Interviewer: A phenylalanine on a strand of the target meets aromatic side chains from both the framework and CDR3 of our nanobody. The target is a DUF4431 domain-containing protein from a Deltaproteobacteria bacterium.

Its sequence is: MKTLLALLALLTILPSAGHGQQQGWFHYDPSVSRIQGNLIQVTKYGKPTYGSEPETDEKVEVPILVLPTPIRVRTNPERRDALEPMTNVSFVQLIFPDDPAGNLKKYLDQTIVVSGTLALGRRGGHFTDVVMTVKVVNPTGKPL

The starting nanobody, numbered sequentially along the chain, is: EVQLVESGGGLVQAGGSLRLSCVASGIDLRGRSLAWYRQPPGNERDWVATISPKIPFYADSVKGRFTVSRDNAKNTLYLQMNSLEPEDTATYYCWDFHAEIWGQGTLVTVSS

In silico complex, binder last:
């Protein structure tokens, strides 16, 4: 009982997971990562050519998290597949599979905390080197 | 054709100030998000600051010393750099998130 309560008290006093992870490596999917930054929205060209013929492409609004301190991301060392590590990540596109644009407008130009899974941005529709499939959004600016 | 042209770099003593400019042509900067990056000698390009249509964001390493701004009438992005340190020595680039283009860069050297 006392050791469990002491551990919980230590967790409440410790810096946020984002600060600790900023000193070390974040890991790609399936690890769940918690990152904090400022939300912007950028217009990009989407299907079918993703900018090669912009007059025929759809315009998409891309939410991007701007990280005040860059993060480093690699394959979880317990996994055997090796993905390219990224060492200077200041921008992370946020992907919302179920609601691509809806609920973020109120957070534009604000600091938010997001939790989700990180991946290499290697597909059409990925506009940053590292992307996050978002699970949870928390509106906070503390302690920036 | 789209171009970004940086200027205002030079040699300055530690504690000094410089103002960088990035003039755009072929695009209208109004309504765009833009960034400053820097590349120290022998190192990778680091993010410095971003400006959305009116709201700036800064890397923690420059917060409180650098100010990004824009003048839409001149189609120009600015970086005011104060309290310069030798670690700020780098080639500074502007970047447009929308067109994904870089300028040629402008060198800043901060001497101790």
């Amino acid at each position: 009982m006392k050791t469990l309560l002491a551990l919980l008290a230590l967790l409440t006093i410790l810096p946020s997971a984002g600060h600790g992870q900023q000193q070390g490596w974040f890991h790609y999917d399936p690890s769940v990562s918690r990152i904090q930054g400022n939300l912007i929205q950028v217009t990009k060209y989407g299907k079918p050519t993703y900018g090669s013929e912009p007059e025929t492409d759809e315009k998409v609004e891309v939410p991007i998290l701007v990280l005040p301190t860059p993060i480093r991301v690699r394959t979880n060392p317990e996994r055997r597949d090796a993905l390219e590590p990224m060492t200077n990540v200041s921008f992370v596109q946020l992907i919302f599979p179920d609601d691509p644009a809806g609920n973020l407008k109120k957070y534009l130009d604000q600091t938010i905390v997001v939790s989700g899974t990180l991946a290499l941005g290697r597909r059409g529709g990925h506009f940053t080197d590292v992307v996050m499939t978002v699970k949870v959004v928390n509106p906070t600016g503390k302690p920036l | 054709e789209v171009q970004l042209v940086e200027s205002g770099g030079g040699l300055v003593q530690a504690g000094g100030s410089l103002r960088l400019s990035c003039v755009a042509s072929g695009i209208d900067l109004r309504g765009r998000s833009l960034a400053w990056y820097r590349q120290p000698p022998g190192n990778e390009r680091d993010w410095v600051a971003t400006i959305s249509p009116k709201i700036p964001f800064y890397a923690d390493s420059v917060k409180g010393r650098f100010t990004v701004s824009r003048d839409n009438a001149k189609n120009t992005l600015y970086l005011q750099m104060n309290s310069l340190e030798p670690e700020d020595t780098a080639t500074y680039y502007c970047w447009d998130f929308h067109a994904e283009i870089w300028g040629q860069g402008t060198l800043v050297t901060v001497s101790s």

How do they fit together?

Designer: Every structure and outcome here is computed, not measured. That phenylalanine, target F91, touches binder Y37, W47 and F97. The binder's CDR2 lies by target I40 and D109, and its CDR3 runs along target V42, T43 and K44.

Interviewer: Take S52T/P53R/F57Y in CDR2. Binder S52 hydrogen-bonds to target D109, P53 has no steady contact, and F57 rests against target N38, I40 and D109. Is this mutant a better or worse binder?

Designer: A far worse one, by prediction. No reliable pose emerges, so contacts cannot tell us which edit is responsible.

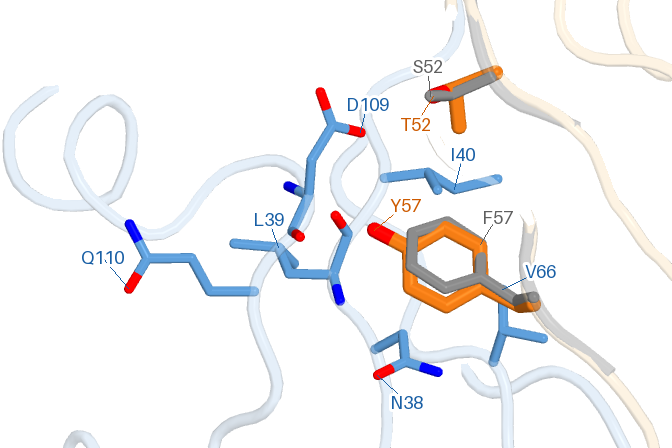
F57Y and S52T laid onto the earlier pose near target N38, I40 and D109, with old side chains gray, new ones orange and target residues blue. Dashes in these pictures mark polar contacts in a single prediction; only those that persist from model to model count as bonds in the text.

Interviewer: S33D/S52G/F57Y changes S52 and F57 again, plus S33 in CDR1, which grazes target I40, Q41 and V42. Does it stick better?

Designer: No, predicted binding is far worse, and the placement is uncertain. Glycine removes the hydroxyl available to D109, and aspartate brings charge near hydrophobic residues. Either could hurt, as could the recurring F57Y.

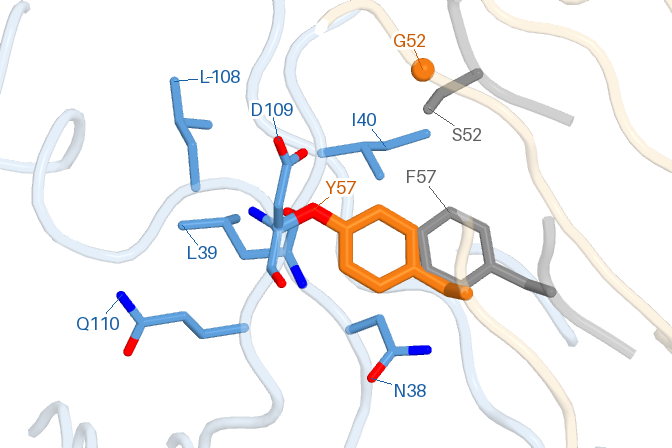
F57Y and S52G beside target N38, I40 and D109.

Interviewer: In T50Y/A59F/H98V, CDR2's T50 starts out brushing target I40 and F91, and A59 brushing P68. CDR3's H98 touches target V42 and T43, bonding to the T43 backbone. Does the mutant hold more tightly?

Designer: Seemingly not; its modelled grip loosens, with no dependable pose. The added rings may crowd the interface, and valine's side chain cannot hydrogen-bond.

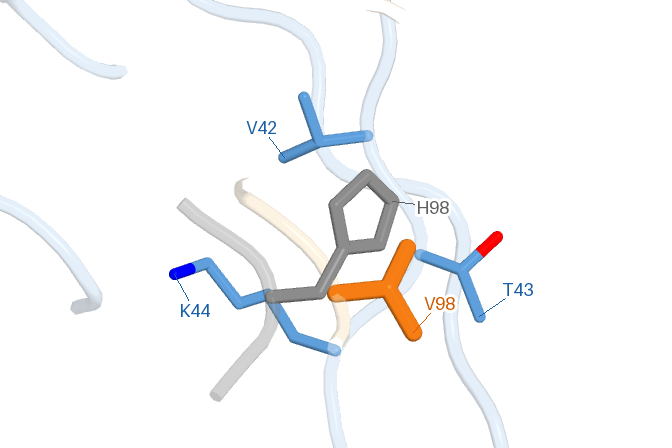
H98V beside target V42, T43 and K44.

Interviewer: Y58W enlarges a CDR2 residue that only skims target P68. Does it keep, gain or lose binding?

Designer: It is expected to keep it. Tryptophan also just skims P68, so the larger ring seems to add little. The starting design remains the running best.

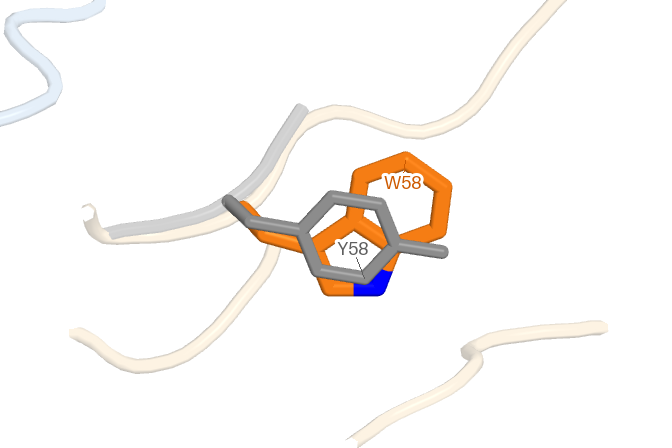
Y58W, with no target residue near enough to draw.

Interviewer: Does S52T alone, at the serine bonded to target D109, make a better or worse binder?

Designer: A better one, as predicted by the structure, and it becomes the running best. Threonine keeps the bond and also meets target I40, probably through its extra methyl group. The earlier loss with this edit therefore likely involves P53R, F57Y or the combination.

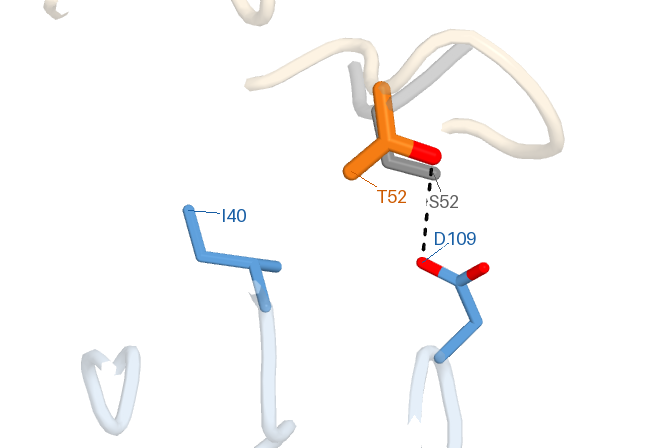
S52T beside target I40 and D109.

Interviewer: T50L/I55H replaces binder T50, lightly touching target I40 and F91, and I55, which lies against target D109. Does it stick better?

Designer: Yes, predicted binding improves greatly, and both edits carry forward. L50 packs against I40, while H55 stays against D109. Binder H98 gains a hydrogen bond to target Y45 but leaves V42, and binder K54 eases away from D109. Leucine plausibly suits the hydrophobic patch, and histidine the acidic neighbour, though their contributions cannot be separated here.

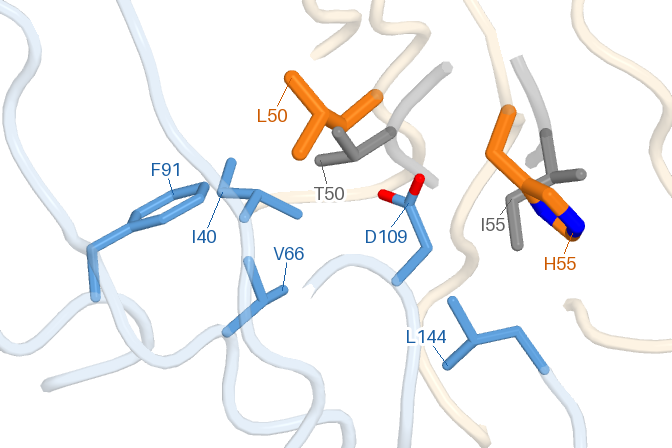
T50L and I55H with target I40, V66, F91 and D109.

Interviewer: L50V shortens the leucine resting on target I40. Is the hold tighter?

Designer: Seemingly not; the computed grip loosens. Valine touches target F91 instead, and the framework gains contacts with target L67, P68 and N88. Those apparently do not make up for leucine's longer reach.

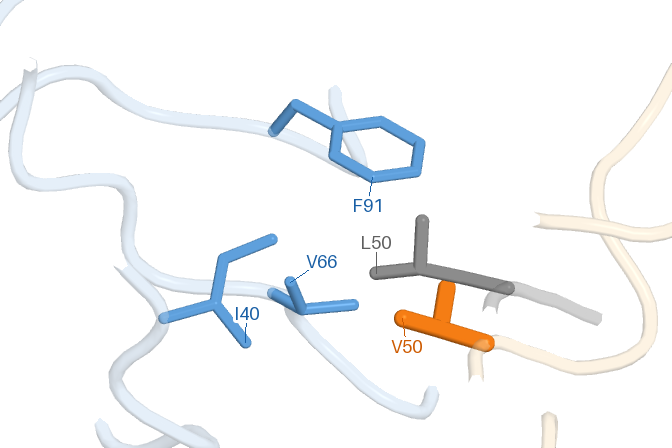
L50V among target I40, V66 and F91.

Interviewer: Consider S33T/F97W. Binder S33 grazes target Q41 and V42, while F97 sits against V42 and F91 and bonds through its backbone to K44. Is binding kept, gained or lost?

Designer: Kept, by prediction, so neither edit is adopted. T33 meets V42, W97 adds target I64 and T128, and binder L50 reaches F91. However, binder H98 loses its bond to the target T43 backbone, which may offset the extra packing.

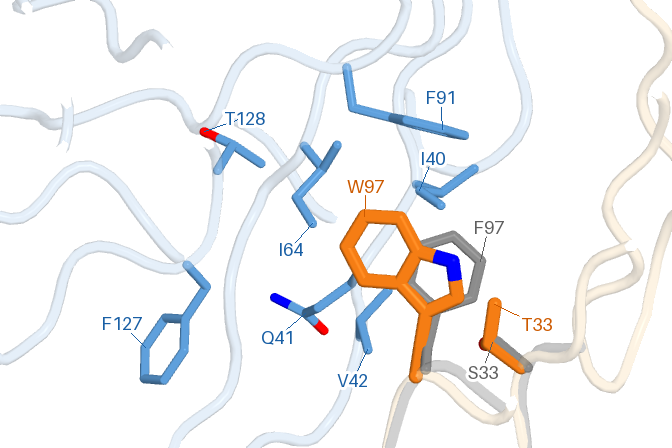
F97W and S33T with target V42, I64, F91 and T128.

Interviewer: S33N/L50T/H98N changes that lightly engaged serine, the leucine on target I40, and the histidine bonded to target T43 and Y45. Better or worse?

Designer: A worse binder in the model. N33 bonds to the target Q41 backbone and touches V42, but T50 hardly reaches I40, and N98 keeps only the T43 backbone bond. Lost packing on I40 and Y45 probably outweighs the gain.

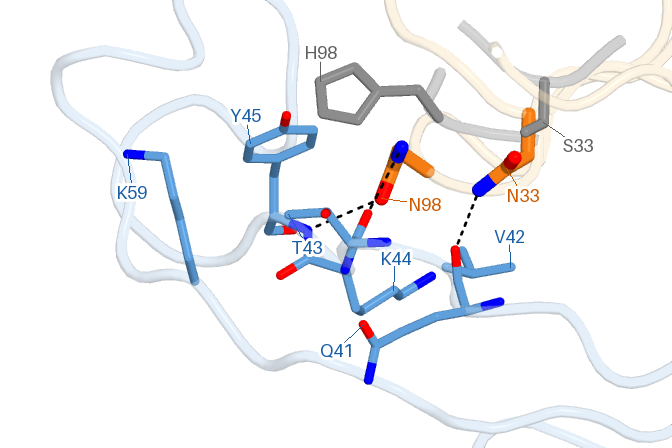
H98N and S33N along target Q41, V42, T43 and Y45.

Interviewer: K54S/E100D alters binder K54, just reaching target D109, and CDR3's E100, salt-bridged to target K44. Does it stick better?

Designer: No, predicted binding stays roughly where it is, and the running best stands. S54 hydrogen-bonds to D109, but the shorter D100 loses the salt bridge. Binder H98 also trades its Y45 bond for a backbone bond to K44. The changes may cancel.

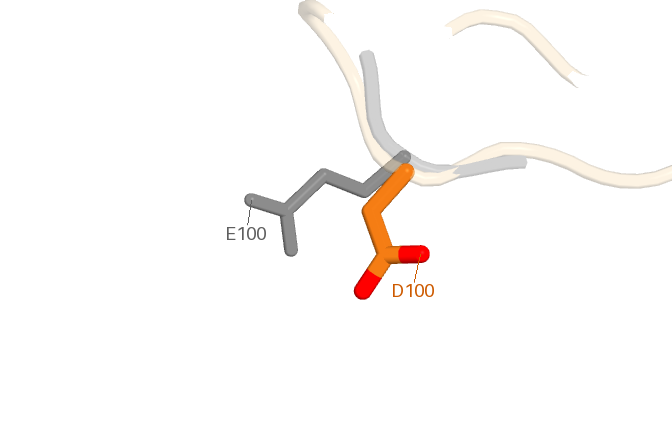
E100D, with the old binder laid onto the new pose and no target residue near enough to draw.

Interviewer: In A59S/F97W/H98R, the alanine skims target P68, the phenylalanine covers V42 and F91, and the histidine engages T43 and Y45. Does this mutant hold more tightly?

Designer: Seemingly yes; it is predicted to bind better and becomes the running best. S59 still only skims P68, and W97 adds target I64 and T128. R98 lies along T43 and Y45 and keeps the T43 backbone bond, despite the like charge of target K59 nearby. Binder E100 gains packing against K44, while L50 slips from I40. Having both the larger ring and the T43 bond may explain the gain, but no edit is isolated.

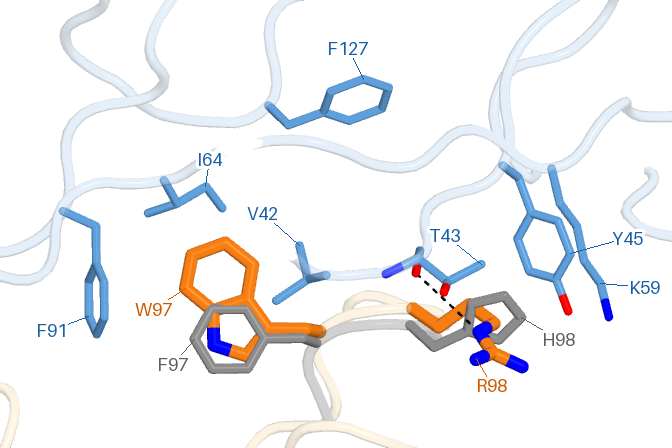
F97W and H98R with target V42, T43, Y45, K59, I64 and F91.

Interviewer: T52P replaces the threonine leaning on target I40. Does it keep, gain or lose binding?

Designer: It is expected to lose a great deal. Proline still touches I40, and binder W47 and L50 gain packing, but W97 loses target T128 and R98 its T43 bond. Proline's constrained backbone may reshape CDR2 and shift how the whole binder sits.

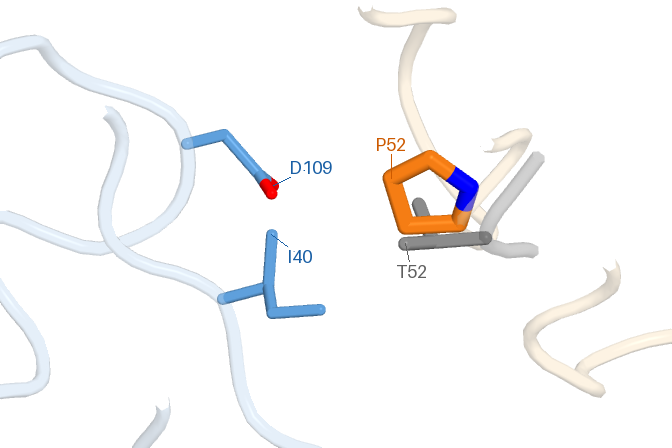
T52P beside target I40 and D109.

Interviewer: T52F/F57S changes that same threonine and the ring lying on target N38, I40 and D109. Better or worse?

Designer: Far worse by prediction, with no trustworthy pose. Phenylalanine may be too bulky at 52, while serine gives up the broad surface at 57.

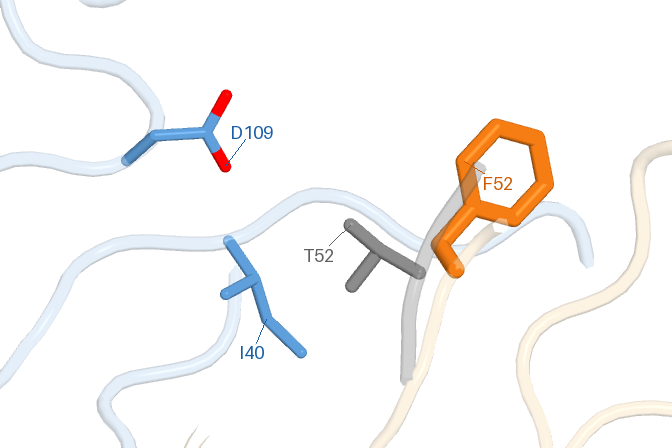
T52F laid onto the earlier pose beside target I40 and D109.

Interviewer: Does F57D alone, replacing that ring on N38, I40 and D109, make it stick better?

Designer: No, computed binding is far worse, and no convincing placement appears. Aspartate likely strips hydrophobic cover from target I40 while setting a negative charge beside D109.

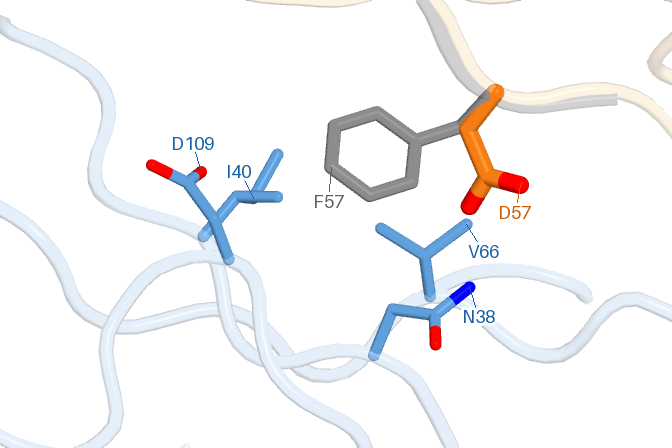
F57D laid onto the earlier pose near target N38, I40 and D109.

Interviewer: S33G/L50V trims binder S33, grazing target Q41 and V42, and L50, now loosely touching target I40, V66 and F91. Is the hold tighter?

Designer: Seemingly not; the predicted grip loosens sharply and the pose is unresolved. Valine is already unfavorable alone in an earlier design, and glycine may add unwanted flexibility to CDR1.

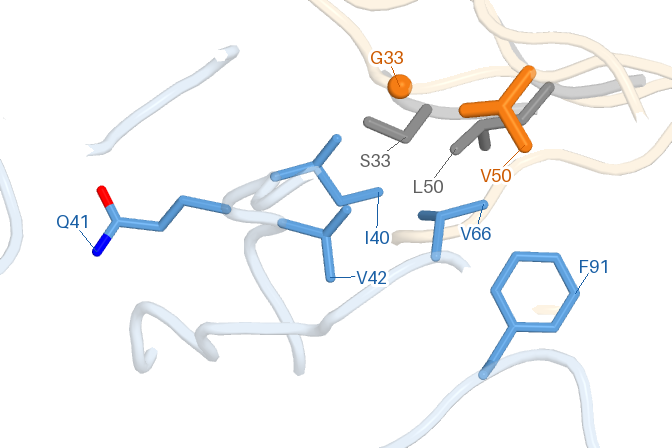
L50V and S33G with target I40, V42, V66 and F91.

Interviewer: L50F puts a ring in place of that leucine near I40, V66 and F91. Is binding kept, gained or lost?

Designer: A large loss is expected. F50 packs against target I40, and binder E100 loses its packing on target K44. Those contacts hardly explain so large a drop, though the rigid ring may fit poorly.

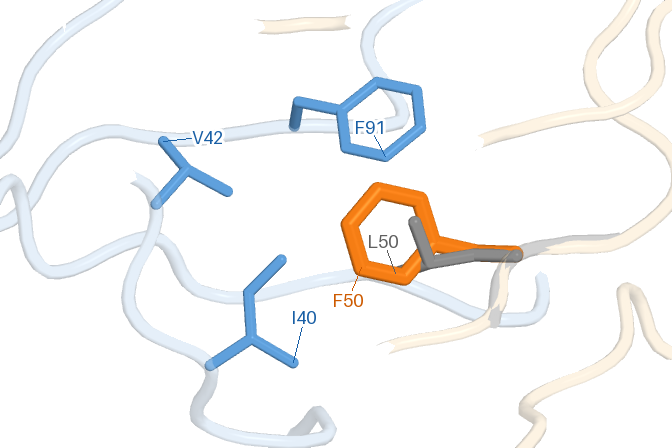
L50F near target I40, V42 and F91, with the old binder laid onto the new pose.

Interviewer: H55K replaces the histidine against target D109. Better or worse?

Designer: Neither; predicted binding stays comparable, and histidine is retained. Lysine keeps the contact and adds a hydrogen bond to the D109 backbone, perhaps worth only as much as it costs to order a flexible side chain.

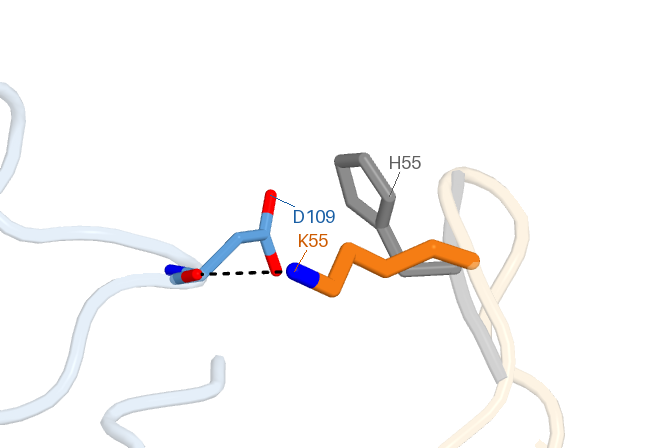
H55K beside target D109.

Interviewer: L50K/T52S/Y58Q changes the leucine near target I40, V66 and F91, the threonine on I40, and the tyrosine skimming P68. Does it stick better?

Designer: No, modelled binding is far worse, without a reliable pose. Lysine probably brings charge into the hydrophobic patch, and serine undoes an earlier gain, though the blame cannot be divided.

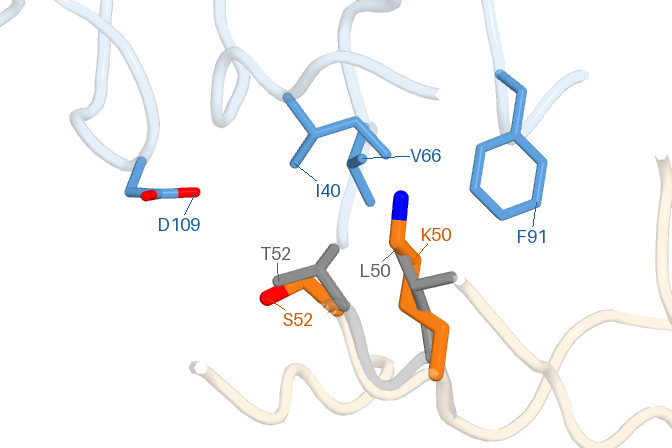
L50K and T52S laid onto the earlier pose near target I40, V66, F91 and D109.

Interviewer: Which design is best overall?

Designer: The one carrying T50L/S52T/I55H/A59S/F97W/H98R. It is predicted to bind far better than the start, with a confidently modelled interface.

Its sequence is: EVQLVESGGGLVQAGGSLRLSCVASGIDLRGRSLAWYRQPPGNERDWVALITPKHPFYSDSVKGRFTVSRDNAKNTLYLQMNSLEPEDTATYYCWDWRAEIWGQGTLVTVSS

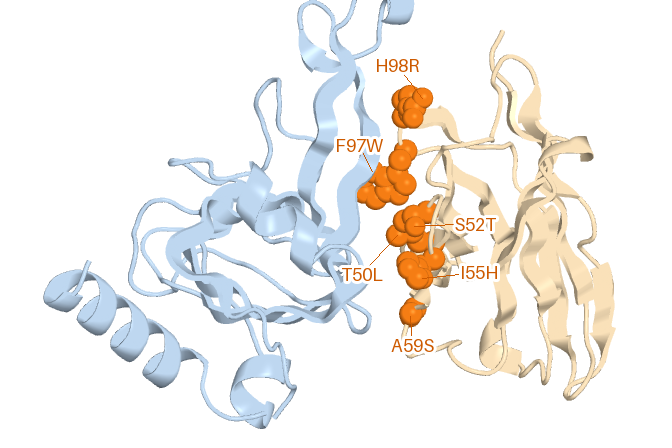
The whole final complex, with the target pale blue, the binder pale orange and side chains that differ from the start as orange spheres.

Interviewer: What does this target want from a binder?

Designer: The predictions favor closely sized hydrophobic cover around target I40: leucine at binder position 50, threonine at 52 and phenylalanine at 57. Beside target D109, either histidine or lysine serves at 55.

In CDR3, they favor a combination of W97 across target V42, I64, F91 and T128, R98 bonded to the T43 backbone, and E100 salt-bridged to K44. The unedited framework supplies the rest, with W47 on target V66, S90 and F91, D60 bonded to P68 and T69, and binder residues 44 to 46 bonded to T87 and N88.

They argue against valine or phenylalanine at 50, proline at 52 and aspartate at 57. Less certainly, because the edits come in groups, they also disfavor charge at 33 or 50, bulk at 52 and tyrosine at 57. Extra contacts alone do not ensure better predicted binding, so weigh each against what shifts elsewhere in the interface.